# Changing a nanobody against an SH3b domain

The target is an SH3b domain-containing protein from Alphaproteobacteria.

Target sequence: MLIAVFMAISVALPSKNGVAASSDVPRFVSLSSDKVNVRVGPGKRYPISWVYVRSGWPVEVIAEYERWRQIRDVEGATGWIHTNLLSNRRTILITNKQRPVYEEADGDSPVILLVDPGVQGKLLECNGFWCEVEIAGNKGWLKAAHFYGVFENEKIR

Starting nanobody, numbered sequentially: QVQLVESGGGLVRPGGSLRLSCAASGSIDGIASVGWYRQAPGKQRELVARISYFSPNDYADSVKGRFTISRDNAKNAVYLQMNSLKPEDTAVYYCNAKHHALPPQEYWGQGTQVTVSS

Co-folded model of the target and the binder:
Amino acid sequence: MLIAVFMAISVALPSKNGVAASSDVPRFVSLSSDKVNVRVGPGKRYPISWVYVRSGWPVEVIAEYERWRQIRDVEGATGWIHTNLLSNRRTILITNKQRPVYEEADGDSPVILLVDPGVQGKLLECNGFWCEVEIAGNKGWLKAAHFYGVFENEKIR
Amino acid sequence: QVQLVESGGGLVRPGGSLRLSCAASGSIDGIASVGWYRQAPGKQRELVARISYFSPNDYADSVKGRFTISRDNAKNAVYLQMNSLKPEDTAVYYCNAKHHALPPQEYWGQGTQVTVSS
Repeated sequence: MLIAVFMAISVALPSKNGVAASSDVPRFVSLSSDKVNVRVGPGKRYPISWVYVRSGWPVEVIAEYERWRQIRDVEGATGWIHTNLLSNRRTILITNKQRPVYEEADGDSPVILLVDPGVQGKLLECNGFWCEVEIAGNKGWLKAAHFYGVFENEKIR
Repeated sequence: QVQLVESGGGLVRPGGSLRLSCAASGSIDGIASVGWYRQAPGKQRELVARISYFSPNDYADSVKGRFTISRDNAKNAVYLQMNSLKPEDTAVYYCNAKHHALPPQEYWGQGTQVTVSS
């Protein structure tokens, strides 16, 4: 069984569509606490590498070991977080610059909000190119290219 | 794909100033942060400064108080203002962009030479 080769084959695929041996990886989750230790390995015995201080931030789970999850964040940093500090609620994070949120999934529809980068919101629905989000109690449509928290062409009902 | 073009390098006397520019083009909407790195001959590439919207600007200890990183979103450009330059600042300076494409991508410019000499 020394099937490190077998497991490496499963993990090495370049495509992001269901690439891991587990059908749940990669997936987006969010931080469920205002203080989330990120460790160099899957266990409390491993040193803390850094700490997230914002609840609700989206991160990508890329590996699992027992009650630990390896995450990758918006800047590509990776580390291990205990499952008690993660939620399956989907969230988004506005990136790069101020972005318009539209009334409909249509760039010609009225802009209802302008939101700064670093603002987070709830993810409600996606049709591949547009996602319905809720930011500060306001629902509207955002181009998927303008935020972090969804896979390319992801559909969410 | 993101393309990064550095400019503003050159020769300057100790105590002088230079302003480096990094212009980004292509799929820039996904850029999460931009940094300046430098590499002197025989040394490892090191972070000089990094700007993002998610955390305070980050500076190497050796440049704090002398260098300032800033951003112009209208021009899709990031600047490194370098004041009180010292001979030890001599290096090739590289622009770096971290992009949140999945999987995350990292892009580098070709570099610009900064030489601080009497």

Every structure and outcome here comes from computational prediction, not laboratory measurement.

## Y to F at position 53, H to Y at 100, P to G at 103

Is this design predicted to bind more weakly or more strongly than the template, the best design so far (here, the starting nanobody)?

Much more weakly, the prediction suggests. In the template, CDR2's Y53 hydrogen-bonds to the backbone of target N96. In CDR3, H100 hydrogen-bonds to target T95 and rests against V74 and Y148, while P103 grazes target R72. The new design has no reliable pose, so its contacts are unknown.

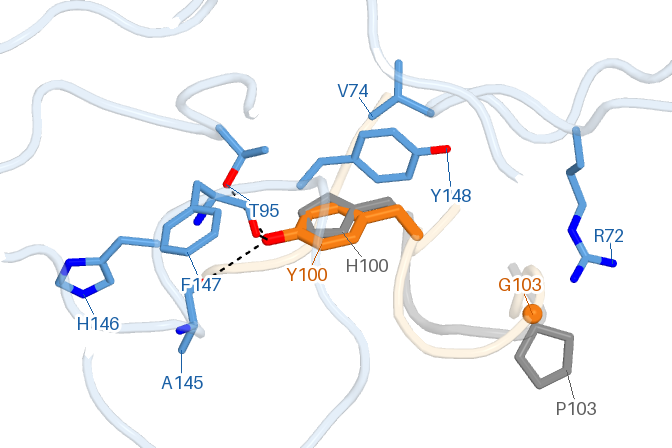
H to Y at 100 and P to G at 103 near target R72, T95 and Y148, with old side chains gray, new ones orange and target residues blue. Dashes in these pictures mark polar contacts in a single prediction; only those that persist from model to model count as bonds in the text.

## Y to R at position 53, F to M at 54

Are these changes tolerated without loss of predicted affinity?

No, predicted affinity falls sharply. The template's Y53 lies against target N96 and P117, and its F54 covers target W57, V74, L93 and G118. Losing both rings beside this largely nonpolar patch may explain why no convincing complex emerges.

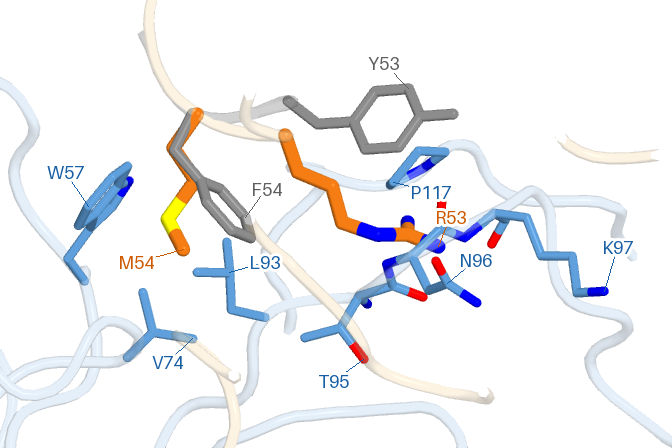
Y to R at 53 and F to M at 54, overlaid on the template's pose near target W57, V74 and N96.

## D to N at position 29, F to L at 54

Would this pair help or hurt the interaction?

Hurt it badly, the prediction says. CDR1's D29 forms a salt bridge with target R99, which neutral N cannot keep, and L offers the nonpolar patch less surface than F. With no dependable pose, neither change can be singled out.

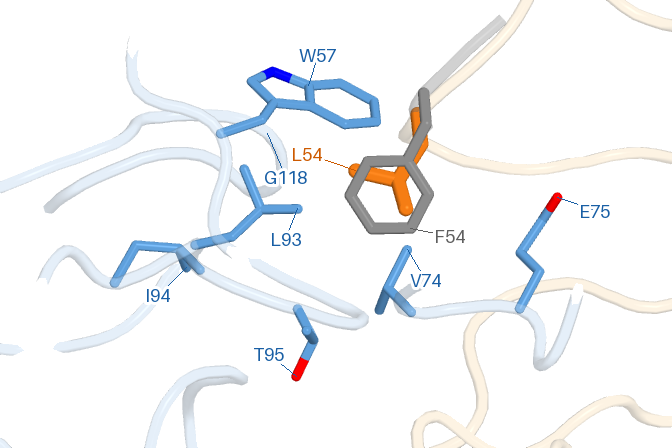
F to L at 54, overlaid on the template's pose near target W57, V74 and L93.

## I to L at position 28, D to N at 29, S to D at 52

What are these changes expected to do to binding?

Likely diminish it greatly, and the pose becomes uncertain. The template's I28 binds target N96 through its backbone, which L could also do. Charge is a likelier cause: the design gives up the salt bridge to target R99 and puts an acid at 52, where S skims the target's acidic E75.

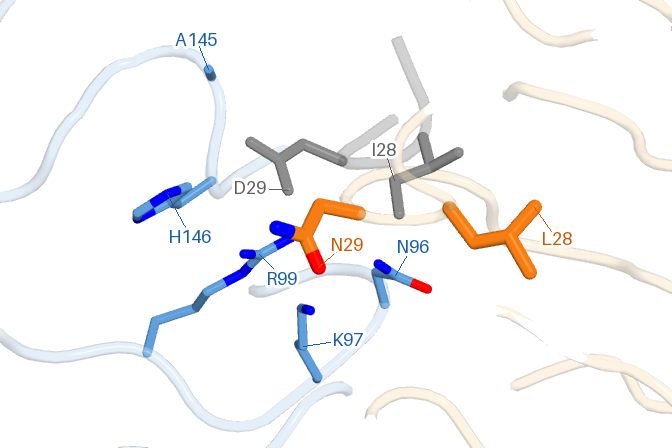
I to L at 28 and D to N at 29, overlaid on the template's pose near target N96 and R99.

## D to L at position 29, S to H at 52, F to W at 54

True or false: these changes alter predicted binding very little.

False; predicted binding deteriorates severely. L cannot pair with target R99 as D does, and larger rings at 52 and 54 might crowd target E75 and the W57 patch. No trustworthy pose is available to check either idea.

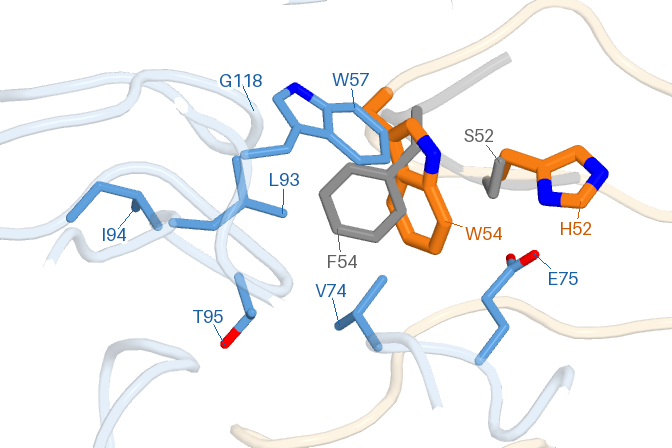
S to H at 52 and F to W at 54, overlaid on the template's pose near target W57 and E75.

## H to Y at position 100, P to N at 104

What do these changes do to computed affinity?

They lower predicted affinity steeply, leaving no clear pose. The longer Y may not reproduce H100's hydrogen bond to target T95. Replacing P104, which sits against target R72 and G76, may also loosen CDR3.

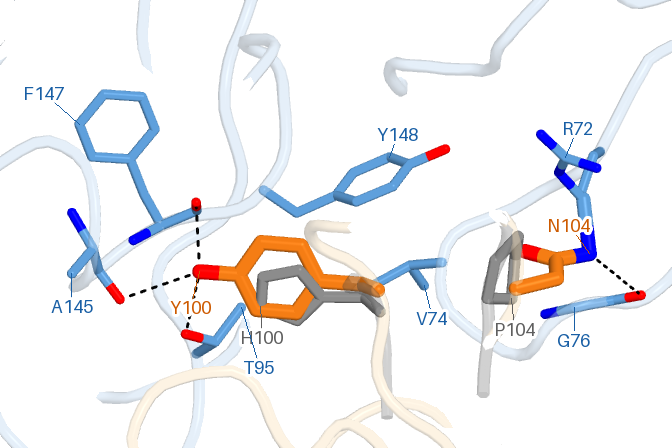
H to Y at 100 and P to N at 104 near target R72, G76, T95 and Y148.

## F to L at position 54, L to S at 102

Is this design predicted to bind more weakly or more strongly than the template?

Much more strongly, the prediction suggests, and it becomes the template. In CDR3, L102 touches target F28 and F151; its replacement, S102, keeps the F151 contact and hydrogen-bonds to target E60. The nanobody's L54 leaves the nonpolar patch for target E75, its Y53 picks up T95, and its P104 loses G76.

A small hydroxyl side chain plausibly suits the acidic E60. Still, neither change is tested alone, and L54 also appears in an earlier losing design, so its effect may depend on its partners.

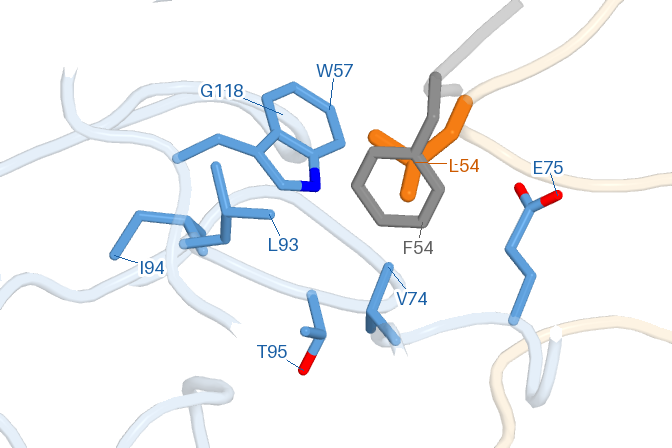
F to L at 54 near target W57, V74, E75 and L93.

## H to Y at position 100, P to G at 103

Does the new template tolerate this pair without loss of modelled affinity?

No, a large loss is predicted, with no settled pose. H100 still bonds to target T95 in the template, so Y may again fit poorly. G also makes the loop more flexible than P does, which could matter despite P103's marginal contact with target R72.

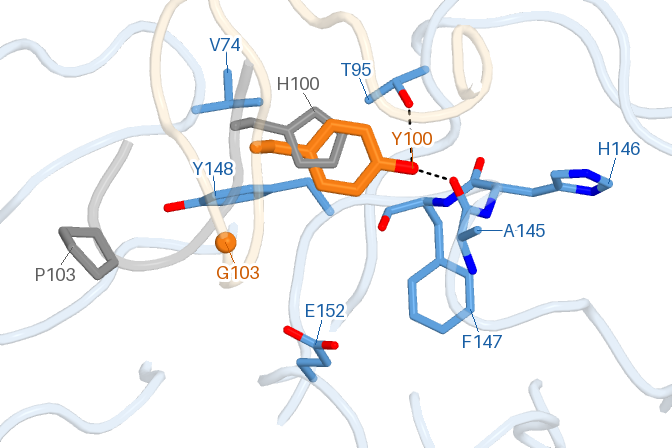
H to Y at 100 and P to G at 103 near target V74, T95 and Y148.

## D to A at position 29, Y to R at 53

Would these changes help or hurt the interaction?

They are expected to hurt it considerably. A removes the charge that pairs with target R99, and R replaces a ring lying against target T95, N96 and P117. Either could explain the lack of a credible pose.

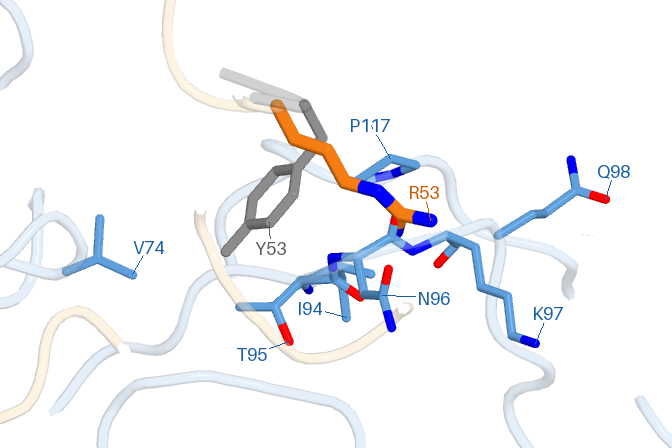
Y to R at 53, overlaid on the template's pose near target T95, N96 and P117.

## I to V at position 31, P to S at 103

What is this pair expected to do to binding?

Likely weaken it a great deal, and no firm pose emerges. The nanobody's I31 only brushes target N96, as P103 does R72, so contacts do not explain the result. These residues may instead support the shapes of CDR1 and CDR3.

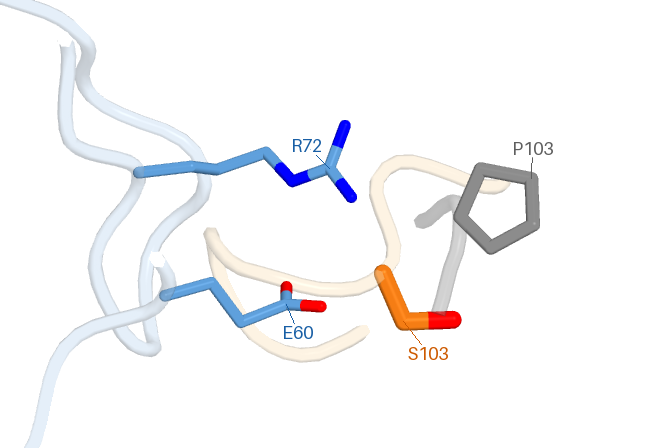
P to S at 103, overlaid on the template's pose near target E60 and R72.

## D to Q at position 29, S to M at 102, P to E at 103

True or false: this design is predicted to bind much as the template does.

False; modelled binding is far worse, and the pose is unresolved. Q lacks the charge for target R99, M lacks the hydroxyl that bonds to target E60, and E removes proline's constraint on the loop. Their separate costs are unknown.

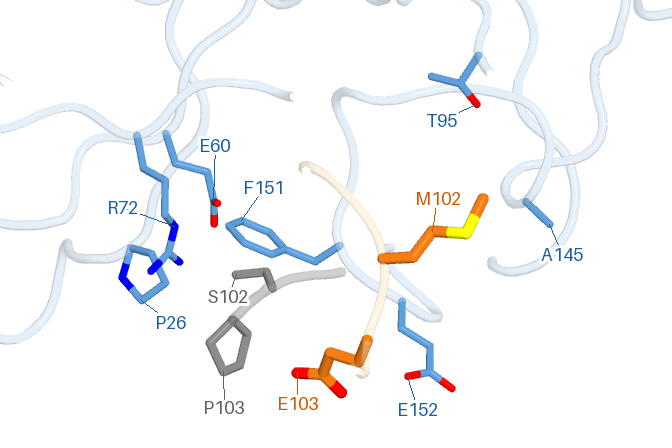
S to M at 102 and P to E at 103, overlaid on the template's pose near target E60, R72 and F151.

## H to Y at position 100, P to S at 103

What does this pair do to predicted affinity?

It lowers computed affinity markedly, without a reliable pose. S is less flexible than G at 103, yet it fares similarly alongside Y100. Disturbing the fit against target T95 and Y148, losing the proline, or both could be responsible.

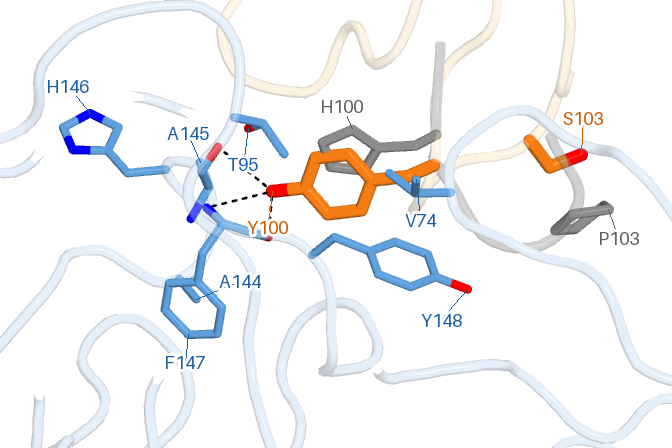
H to Y at 100 and P to S at 103 near target V74, T95 and Y148.

## S to N at position 33, S to R at 52, Y to F at 53

Is this design predicted to bind more weakly or more strongly than the template?

More strongly, the prediction suggests, and all these changes are carried forward. CDR1's S33 has no steady contact in the template, whereas N33 hydrogen-bonds to target E75. At 52, R replaces a hydrogen bond to E75 with a salt bridge.

F53 leaves target N96 and P117 for W57, V74, L93 and G118, keeps T95, and bonds to E75 through its backbone. The nanobody's L54 shifts from E75 toward G118, and its framework R71 loses a bond to the backbone of target N96.

Without a hydroxyl, the ring may settle more easily into the patch that F54 originally covered, while N33 and R52 complement the acid beside it. The gain belongs to the combination, since F53 also appears in an earlier losing design.

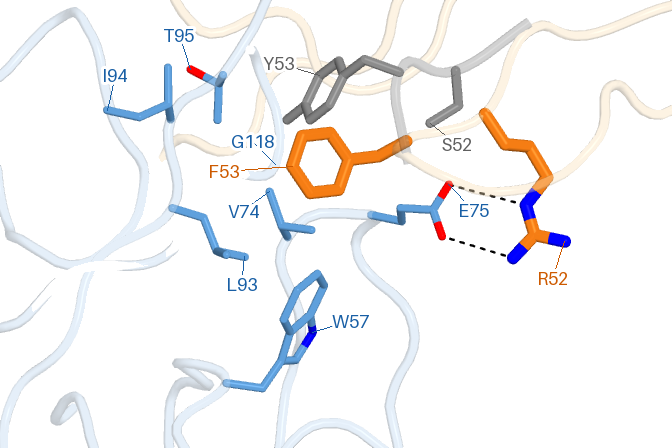
S to R at 52 and Y to F at 53 near target W57, V74, E75 and L93, with the old binder overlaid on the new pose.

## L to Q at position 54, S to Y at 102

Are these changes tolerated without loss of computed affinity?

No, much of the predicted affinity is lost. The template's L54 touches target W57 and G118, but polar Q keeps only G118. Y102 touches target P26, E60 and F151 but lacks serine's hydrogen bond to E60. The nanobody's N33 also packs less against target E75. The added bulk apparently cannot offset these losses.

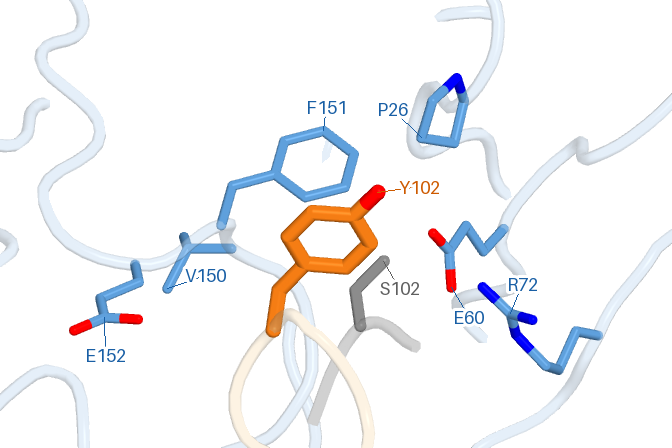
S to Y at 102 near target P26, E60 and F151.

## N to S at position 33, H to Y at 100, P to S at 104

Would these changes help or hurt the interaction?

Hurt it substantially, by prediction, with no clear pose. The shorter S33 may not reach target E75, while the CDR3 changes put the contacts with target T95 and R72 at risk. Earlier templates hold their pose with S33, making it an unlikely sole cause.

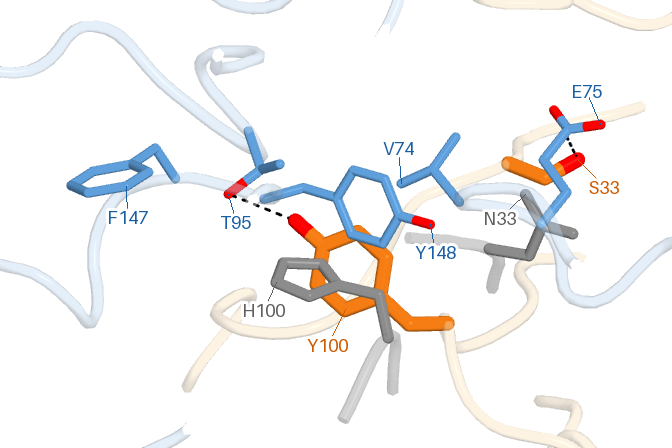
N to S at 33 and H to Y at 100 near target E75, T95 and Y148.

## N to P at position 57, H to Y at 100, S to R at 102

What are these changes expected to do to binding?

Likely diminish it sharply. The nanobody's N57 has no steady target contact, but P could distort CDR2. R102 might in principle pair with target E60, as S does by hydrogen bonding, yet no convincing pose appears. Y100 is again present, so R102 cannot be judged alone.

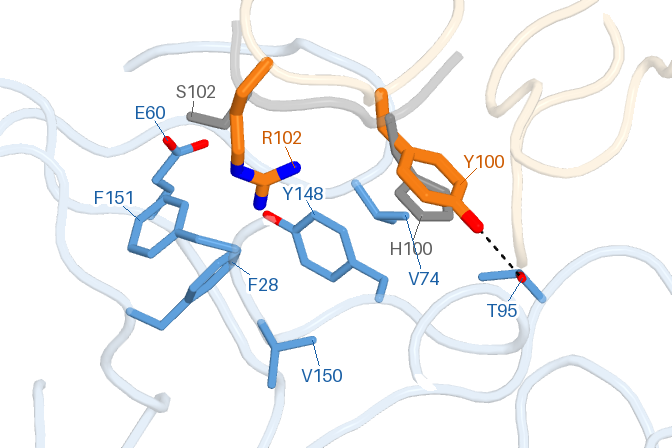
H to Y at 100 and S to R at 102 near target E60, T95, Y148 and F151.

## What this target wants from a binder

The best design carries N33, R52, F53, L54 and S102. It has a confidently modelled interface and is predicted to bind far better than the starting nanobody.

Final sequence: QVQLVESGGGLVRPGGSLRLSCAASGSIDGIANVGWYRQAPGKQRELVARIRFLSPNDYADSVKGRFTISRDNAKNAVYLQMNSLKPEDTAVYYCNAKHHASPPQEYWGQGTQVTVSS

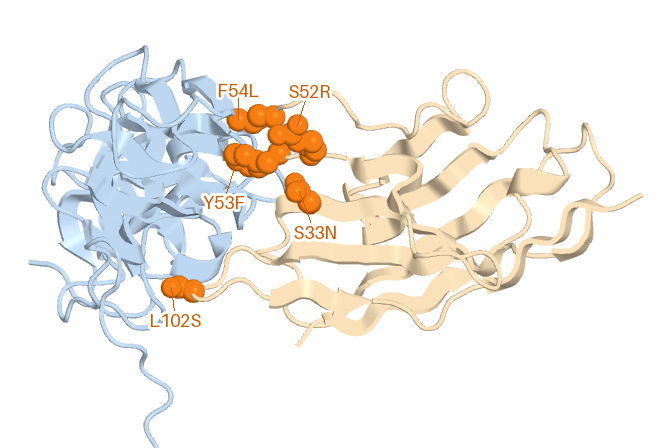
The final complex, with the target pale blue, the nanobody pale orange and the changed side chains as orange spheres.

The predictions favor an aromatic ring at binder position 53 and a nonpolar side chain at 54, covering the target's W57, V74, L93 and G118. They favor complementary partners for the target's charges: N33 and R52 for E75, D29 for R99, and a small hydrogen-bond donor, S102, for E60. The binder's H100 supplies both packing and a hydrogen bond around target T95.

They argue against removing the acid at 29, placing R at 53 or Y at 100, restoring bulk at 102, and replacing the prolines at 103 and 104. Every design making one of those changes fares far worse, though always alongside other changes, so each warning remains an inference.